Changing a minibinder against a bacterial CENP-V/GFA protein

The target is a bacterial CENP-V/GFA domain-containing protein, or possibly one domain of it: MGNGNEKVTGGCMCGAVRYEAPAPHSVIYCHCRDCRRHSGAPVVSFVGYLKNDVKWSGTERDIYNSSPNIERGFCSKCGTPLTWEGNVEELGGDLIEIFIGTTDTPDAYVPQFHIWHDERIKWLETVDELPRYHGWAHDGSEPYSHGPVAPGSSD

The starting design is a 68-residue minibinder: MMTLEEQIEEVKRQIKEVRRQFKEVREIAEKTGIEDNDEADMAIRRSLLNKYFDLPIEAWKLRRKLRQ

Predicted complex (target, then binder):
């Protein structure tokens, strides 16, 4: 782990803000309303890290504090949404999620599960049988199954 | 030999242990003043994060297998 093939690089549309990070600990879909509003997309995907694993270069990203413990990063020059950042006490502190769409190699990062699936836009269905969380992956809930062949109930 | 049900319960126990270890790591860091960018502390937290996200998926896969 940590070889050049697993390293994540990326940045904003105009090139002013760049980042480099190791292999992520998670790759997810997020359906939450705030991520949709920040990005303008009907669903987003993230690569996840401890905040200090991400190395930034170029112009500093700007921050919008969307709630007391949540920051949302973006490029002030071109507006590109870049990150969700939060202090998550039950997961040992400061985490950062980087929008996969801002990475240099987005095809390399295949989501492993969905979070905030209850907030999904109903007409959007992804073709997968990945586990879904109703809300946060770290709220103590167990993920459930969603798809065309659901014999009884969700997990 | 463990049944699928016993395997699921063991994974759930491991999830609870990971949560406890996160709490312990943060309590130690707060008490001792370890910086958030300390490499040894980050290595421990990375390991815990990998488990935290992998273990619920493992339990979910086992539950699907049990239904088959």
């Amino acid at each position: 782990m940590g070889n050049g093939n697993e390293k994540v690089t990326g940045g904003c549309m105009c090139g002013a803000v760049r980042y480099e990070a190791p292999a992520p600990h998670s790759v997810i879909y997020c359906h939450c309303r705030d991520c949709r509003r920040h990005s303008g997309a009907p669903v987003v995907s993230f690569v996840g890290y401890l905040k200090n694993d991400v190395k930034w270069s170029g112009t500093e990203r700007d921050i919008y504090n969307s709630s007391p413990n949540i920051e949302r990063g973006f490029c002030s020059k071109c507006g590109t949404p870049l990150t969700w950042e939060g202090n998550v006490e039950e997961l040992g502190g400061d985490l950062i999620e980087i929008f996969i769409g801002t990475t240099d190699t987005p095809d390399a990062y295949v989501p492993q599960f969905h979070i905030w699936h209850d907030e999904r836009i109903k007409w959007l269905e992804t073709v997968d049988e990945l586990p879904r969380y109703h809300g946060w992956a770290h709220d103590g809930s167990e993920p459930y199954s969603h798809g065309p062949v659901a014999p009884g109930s969700s997990d | 030999m463990m049944t699928l049900e016993e395997q699921i319960e063991e994974v759930k126990r491991q999830i609870k242990e990971v949560r406890r270890q996160f709490k312990e790591v943060r309590e130690i860091a707060e008490k001792t003043g370890i910086e958030d960018n300390d490499e040894a502390d980050m290595a421990i937290r990375r390991s815990l994060l990998n488990k935290y996200f992998d273990l619920p998926i493992e339990a979910w896969k086992l539950r699907r297998k049990l239904r088959q």

The site has a hydrophobic patch formed by target L50, L91 and L95, bordered by H25 and G92, and a stretch of loops around target F113, P131 and H138. The binder's second helix spans both, placing L49 on the leucines and W60 on the loops. Binder lysine and arginines pair with the target's acidic D53, E129 and E142.

None of these binders has been made or tested; all structures and outcomes are computed. Each mutant is built on the baseline, the best design so far, and compared with it.

L49V + W60N ranks far worse than the starting design. Binder L49 normally touches target H25 and the three leucines, while binder W60 spreads over target L130, P131, P143 and their neighbours. Both replacements are smaller and probably cover less, but the mutant has no reliable pose to inspect.

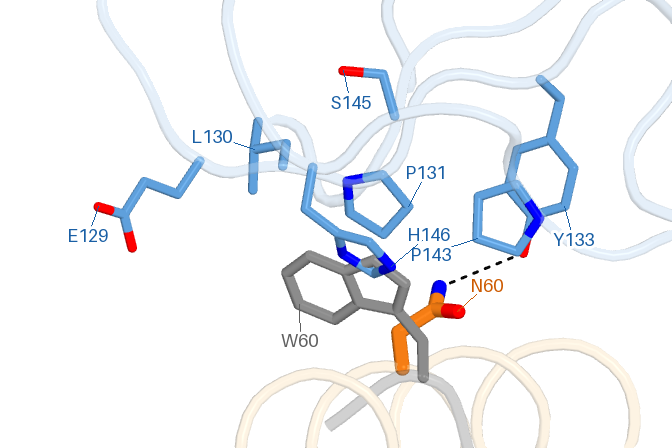
W60N near target E129, P131 and P143, with the old side chain gray, the new one orange and target residues blue. Here and below, any dashes link polar atoms that lie close in one sampled model; only those that persist from model to model count as bonds in the text.

N37D + W60S ranks about level with the baseline. Binder position 37 only grazes target N52 either way. Serine gives up most of the tryptophan's packing, but keeps target P131 and hydrogen bonds to target H146, which may compensate. A large ring at position 60 is apparently not essential.

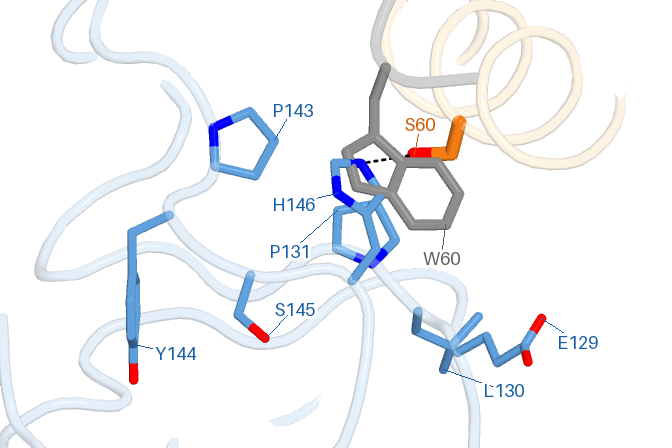
W60S beside target P131, S145 and H146.

With K12R + L49F, the modelled interaction gets much weaker. Arginine preserves the salt bridge to target E142, and phenylalanine touches the same residues as leucine, so the contacts explain little. Binder R45 does lose its packing against target L50, perhaps a sign that the ring crowds the patch.

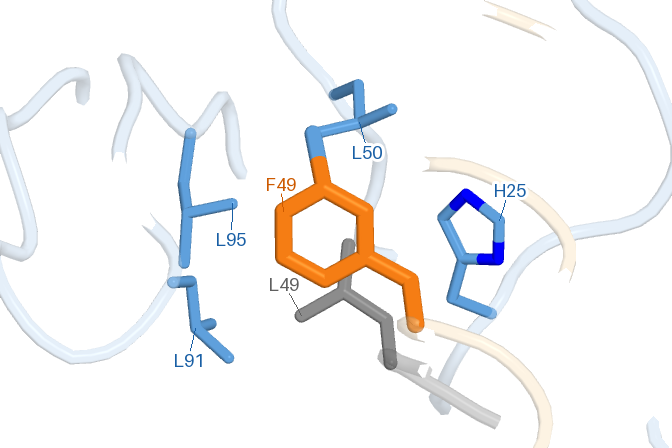
L49F among target H25, L50, L91 and L95.

D41Y + Y52F outperforms the baseline in silico, and both changes are carried forward. Binder position 52 sheds a hydroxyl and still rests against target L91 and H138. Position 41, previously without a steady contact, now brushes target G92. Less polarity beside a leucine could help, as could less negative charge near an acidic site, but the two effects cannot be separated.

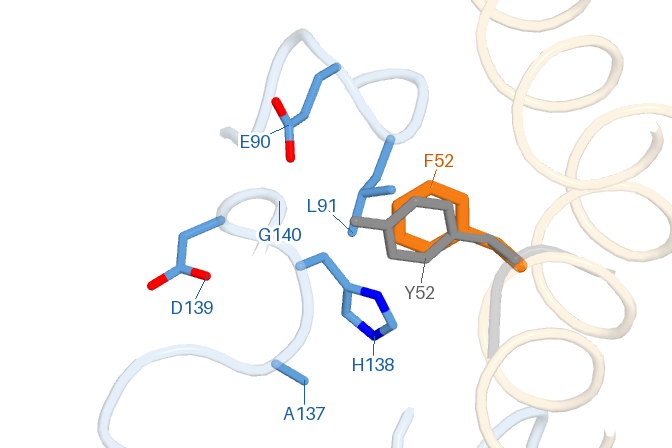
Y52F beside target L91 and H138.

R19H + R26K ranks worse than this new baseline. In the binder's first helix, histidine loses the arginine's faint contacts with target E90, H138 and G140, while lysine gains a salt bridge to target E89. Binder L49 also slips off target L95. The added charge pair seems not to cover these losses.

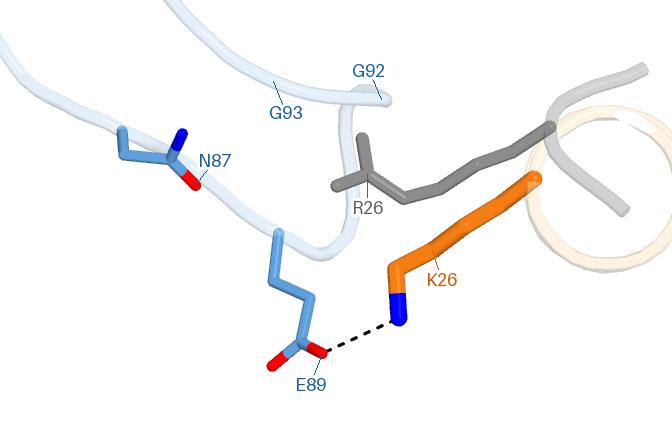
R26K near target E89 and G92.

R45D + N50Q underperforms badly in silico and cannot be placed with confidence. In the baseline, binder R45 lies against target L50 and hydrogen bonds to the backbone of target G92, while binder N50 touches target H25. Aspartate is short and cannot donate that bond, making it a plausible culprit.

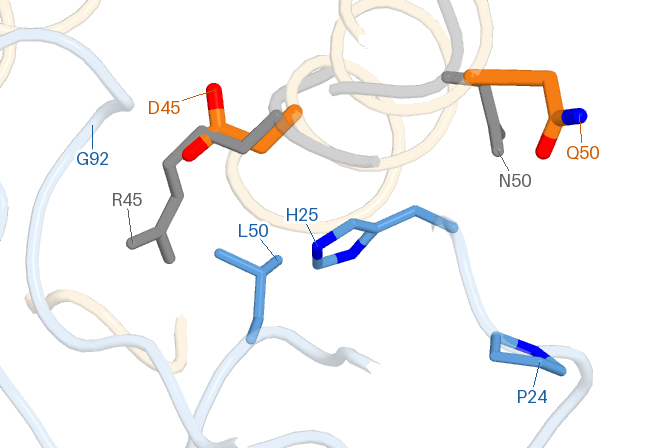
R45D + N50Q laid onto the earlier design's pose, near target H25, L50 and G92.

F22W + R45I also ranks far worse, with no dependable pose. Isoleucine has no side-chain donor to replace the arginine's, and tryptophan may be too bulky where binder F22 meets target L91 and G92. Either change could be responsible.

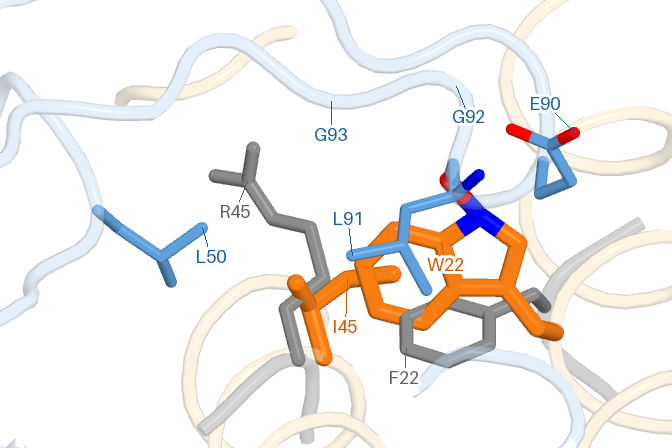
F22W + R45I near target L50, L91 and G92.

For K12E + F22M, the modelled interaction gets weaker. Reversing the charge at binder position 12 removes the salt bridge to target E142, a likely cost. Methionine at position 22 keeps target L91 but loses G92, and may share the blame.

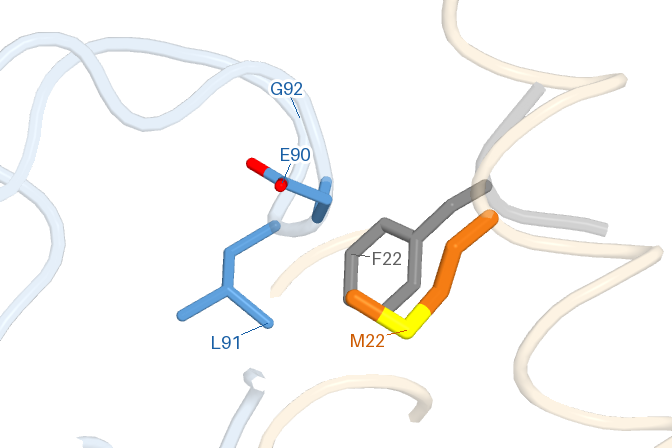
F22M beside target E90, L91 and G92.

R45E + F52I underperforms by a wide margin in silico. Glutamate still touches target L50 but loses the backbone hydrogen bond to target G92, and isoleucine keeps target L91 while losing H138. Every replacement of binder R45 so far accompanies a large drop, which suggests the arginine matters, although it has never changed alone.

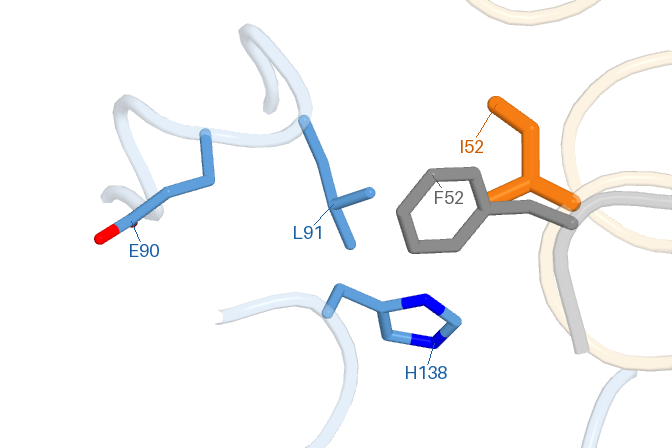
F52I near target L91 and H138.

L49V + W60N, now made on the baseline carrying Y41 and F52, again ranks far worse. This time there is a pose to read. Valine reaches target H25 and L50 but falls short of L91 and L95, and asparagine retains only target P131. Since serine is tolerated at position 60, the shortened side chain at 49 is the likelier cause.

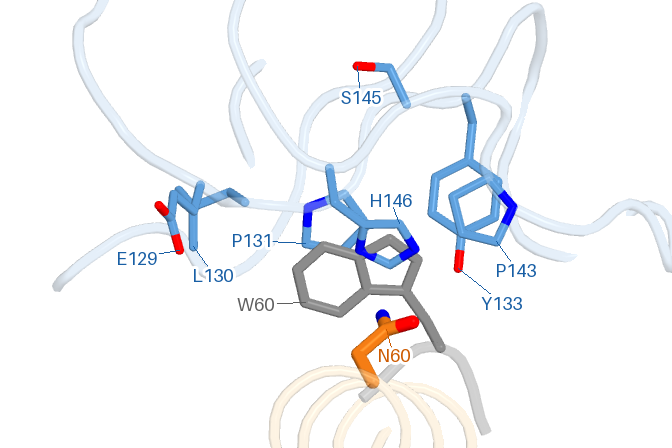
W60N beside target L130, P131 and S145.

D36N + N50H leaves the modelled interaction about as strong as before, so the baseline stays. Asparagine removes a negative charge close to target D94, and histidine touches target H25 just as binder N50 does. The apparent repulsion at the binder's loop may cost little.

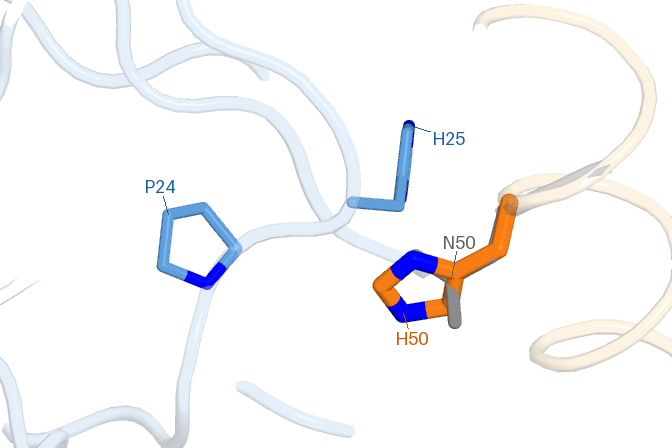
N50H next to target P24 and H25.

R19T + F22D ranks worse, and the binder shifts on the target. Threonine only skims target E90, while aspartate gives up the phenylalanine's packing against target L91 and G92. Binder R45 also loses its backbone hydrogen bond. A short, charged side chain probably sits poorly beside a leucine and a glutamate.

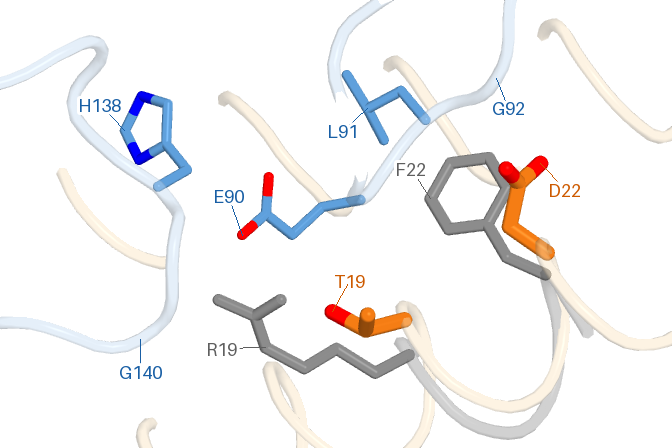
R19T + F22D near target E90, L91 and H138.

With F22E + M42R, the modelled interaction gets far weaker. Glutamate keeps target L91 and hydrogen bonds to the backbone of G92, while arginine turns the methionine's packing against target D53 into a salt bridge. Those gains do not explain the drop. Stripping water from two charged groups may cost more than the bonds return, and binder L49 and I57 each lose some packing.

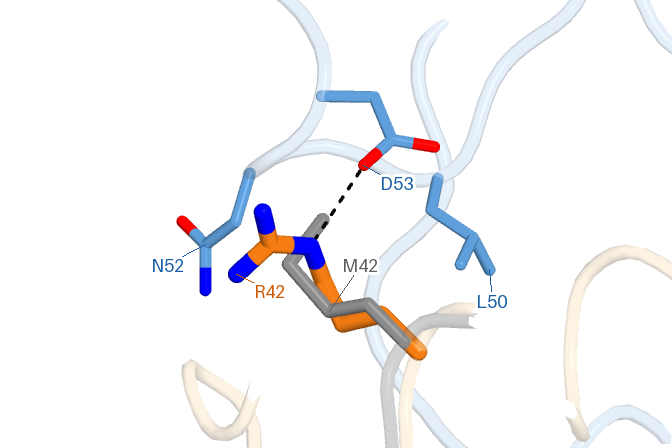
M42R beside target L50, N52 and D53.

F22I + P56L ranks better and becomes the baseline. Isoleucine keeps a hydrophobic contact with target L91. Leucine, like the proline before it, makes only glancing contact around target Y133, but removing a proline may steady the binder's second helix. Binder R45 and W60 gain hydrogen bonds to the target backbone at L91 and E129, respectively, though some packing is lost elsewhere. Neither change can be credited alone.

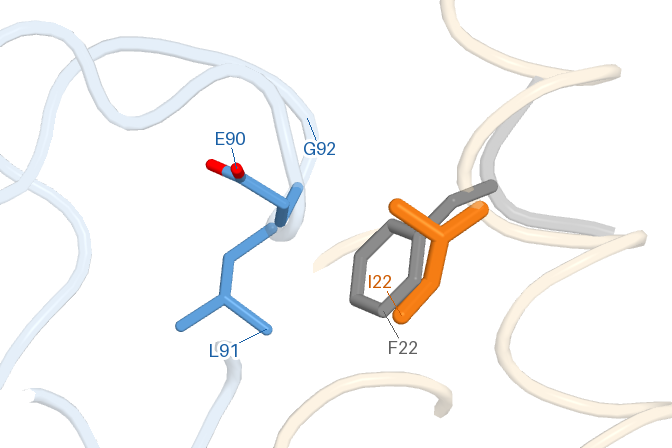
F22I next to target E90, L91 and G92.

K12W + L56E underperforms the updated baseline in silico. Glutamate hydrogen bonds to target Y133 and touches H138, but tryptophan finds no steady partner. As with K12E, the salt bridge to target E142 disappears, which may outweigh the new contacts.

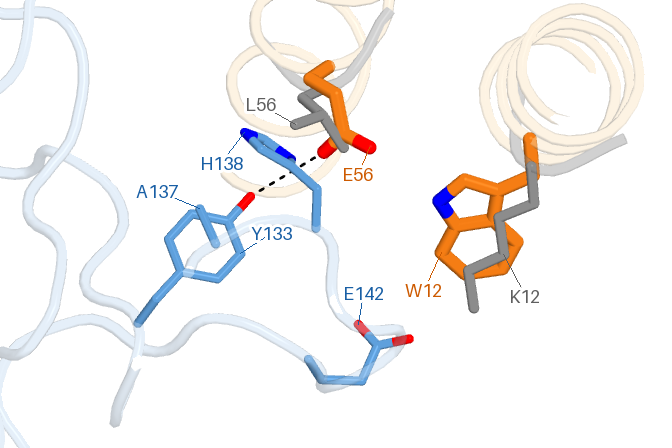
K12W + L56E near target Y133, H138 and E142.

R26K + M42A ranks about the same and is not kept. Lysine stays against target G92 without the arginine's hydrogen bond, and alanine gives up nearly all the methionine's contact with target L50, N52 and D53. These interactions seem to contribute less than their appearance suggests.

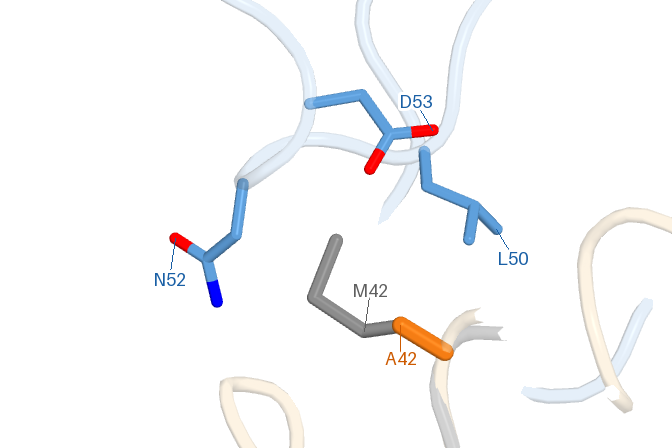
M42A facing target L50, N52 and D53.

L49G + F52Y ranks far worse and yields no trustworthy pose. Tyrosine at binder position 52 already fits against target L91 and H138 in the starting design, so suspicion falls on glycine. It removes the side chain covering target H25, L50 and L91, and tends to loosen helices.

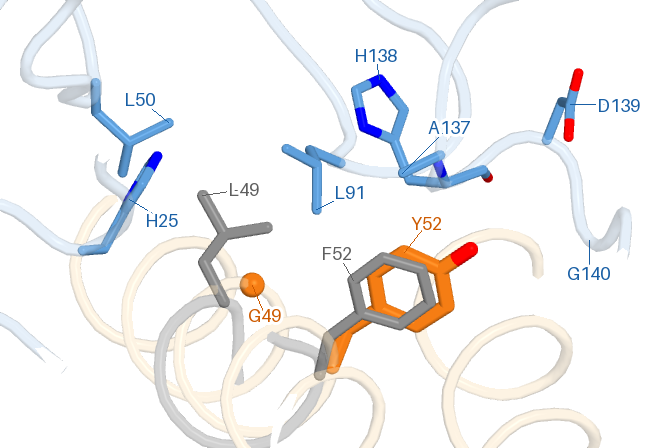
L49G + F52Y near target H25, L50, L91 and H138.

L49H + L56Q makes the modelled interaction much weaker. Histidine keeps the leucine's neighbours and adds a hydrogen bond to the backbone of target L91, while glutamine adds one to that of target A137. Binder R45 and F53 lose some packing, however. A polar ring probably suits the hydrophobic patch poorly, even with an extra bond.

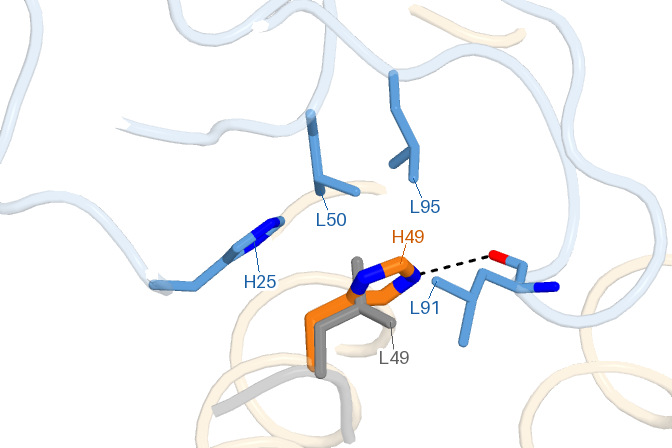
L49H among target H25, L50, L91 and L95.

The best design carries F22I + D41Y + Y52F + P56L, ranks far better than the start and has a confidently predicted interface: MMTLEEQIEEVKRQIKEVRRQIKEVREIAEKTGIEDNDEAYMAIRRSLLNKFFDLLIEAWKLRRKLRQ

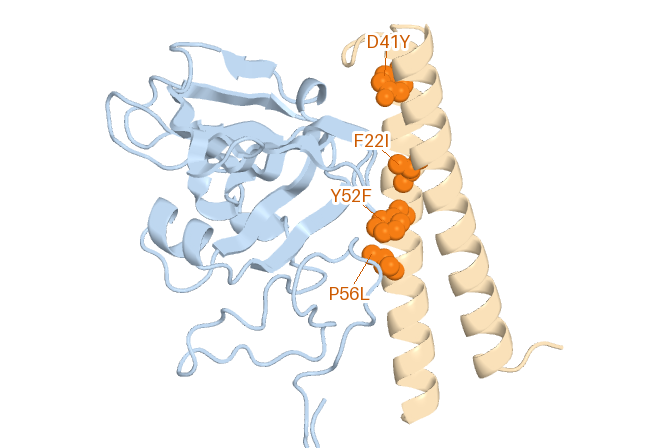
The final complex, with the target pale blue, the binder pale orange and side chains that differ from the start as orange spheres.

Against this target, the predictions favor leucine at binder position 49, on the patch around target H25, L50 and L91, and arginine at 45, where it can both pack and reach the target backbone. They also favor a hydrophobic side chain such as isoleucine at 22, phenylalanine at 52, and lysine at 12 opposite target E142. Tyrosine at 41 and leucine at 56 accompany the gains despite little contact. Binder F53 packs broadly but is never varied, while positions 42 and 60 can each accept a small residue.

The things to avoid are smaller, bulkier or polar residues at 49, acids at 22 or 45, and trading hydrophobic packing for extra polar bonds. Because every mutant pairs two changes, each of these predicted preferences remains an inference.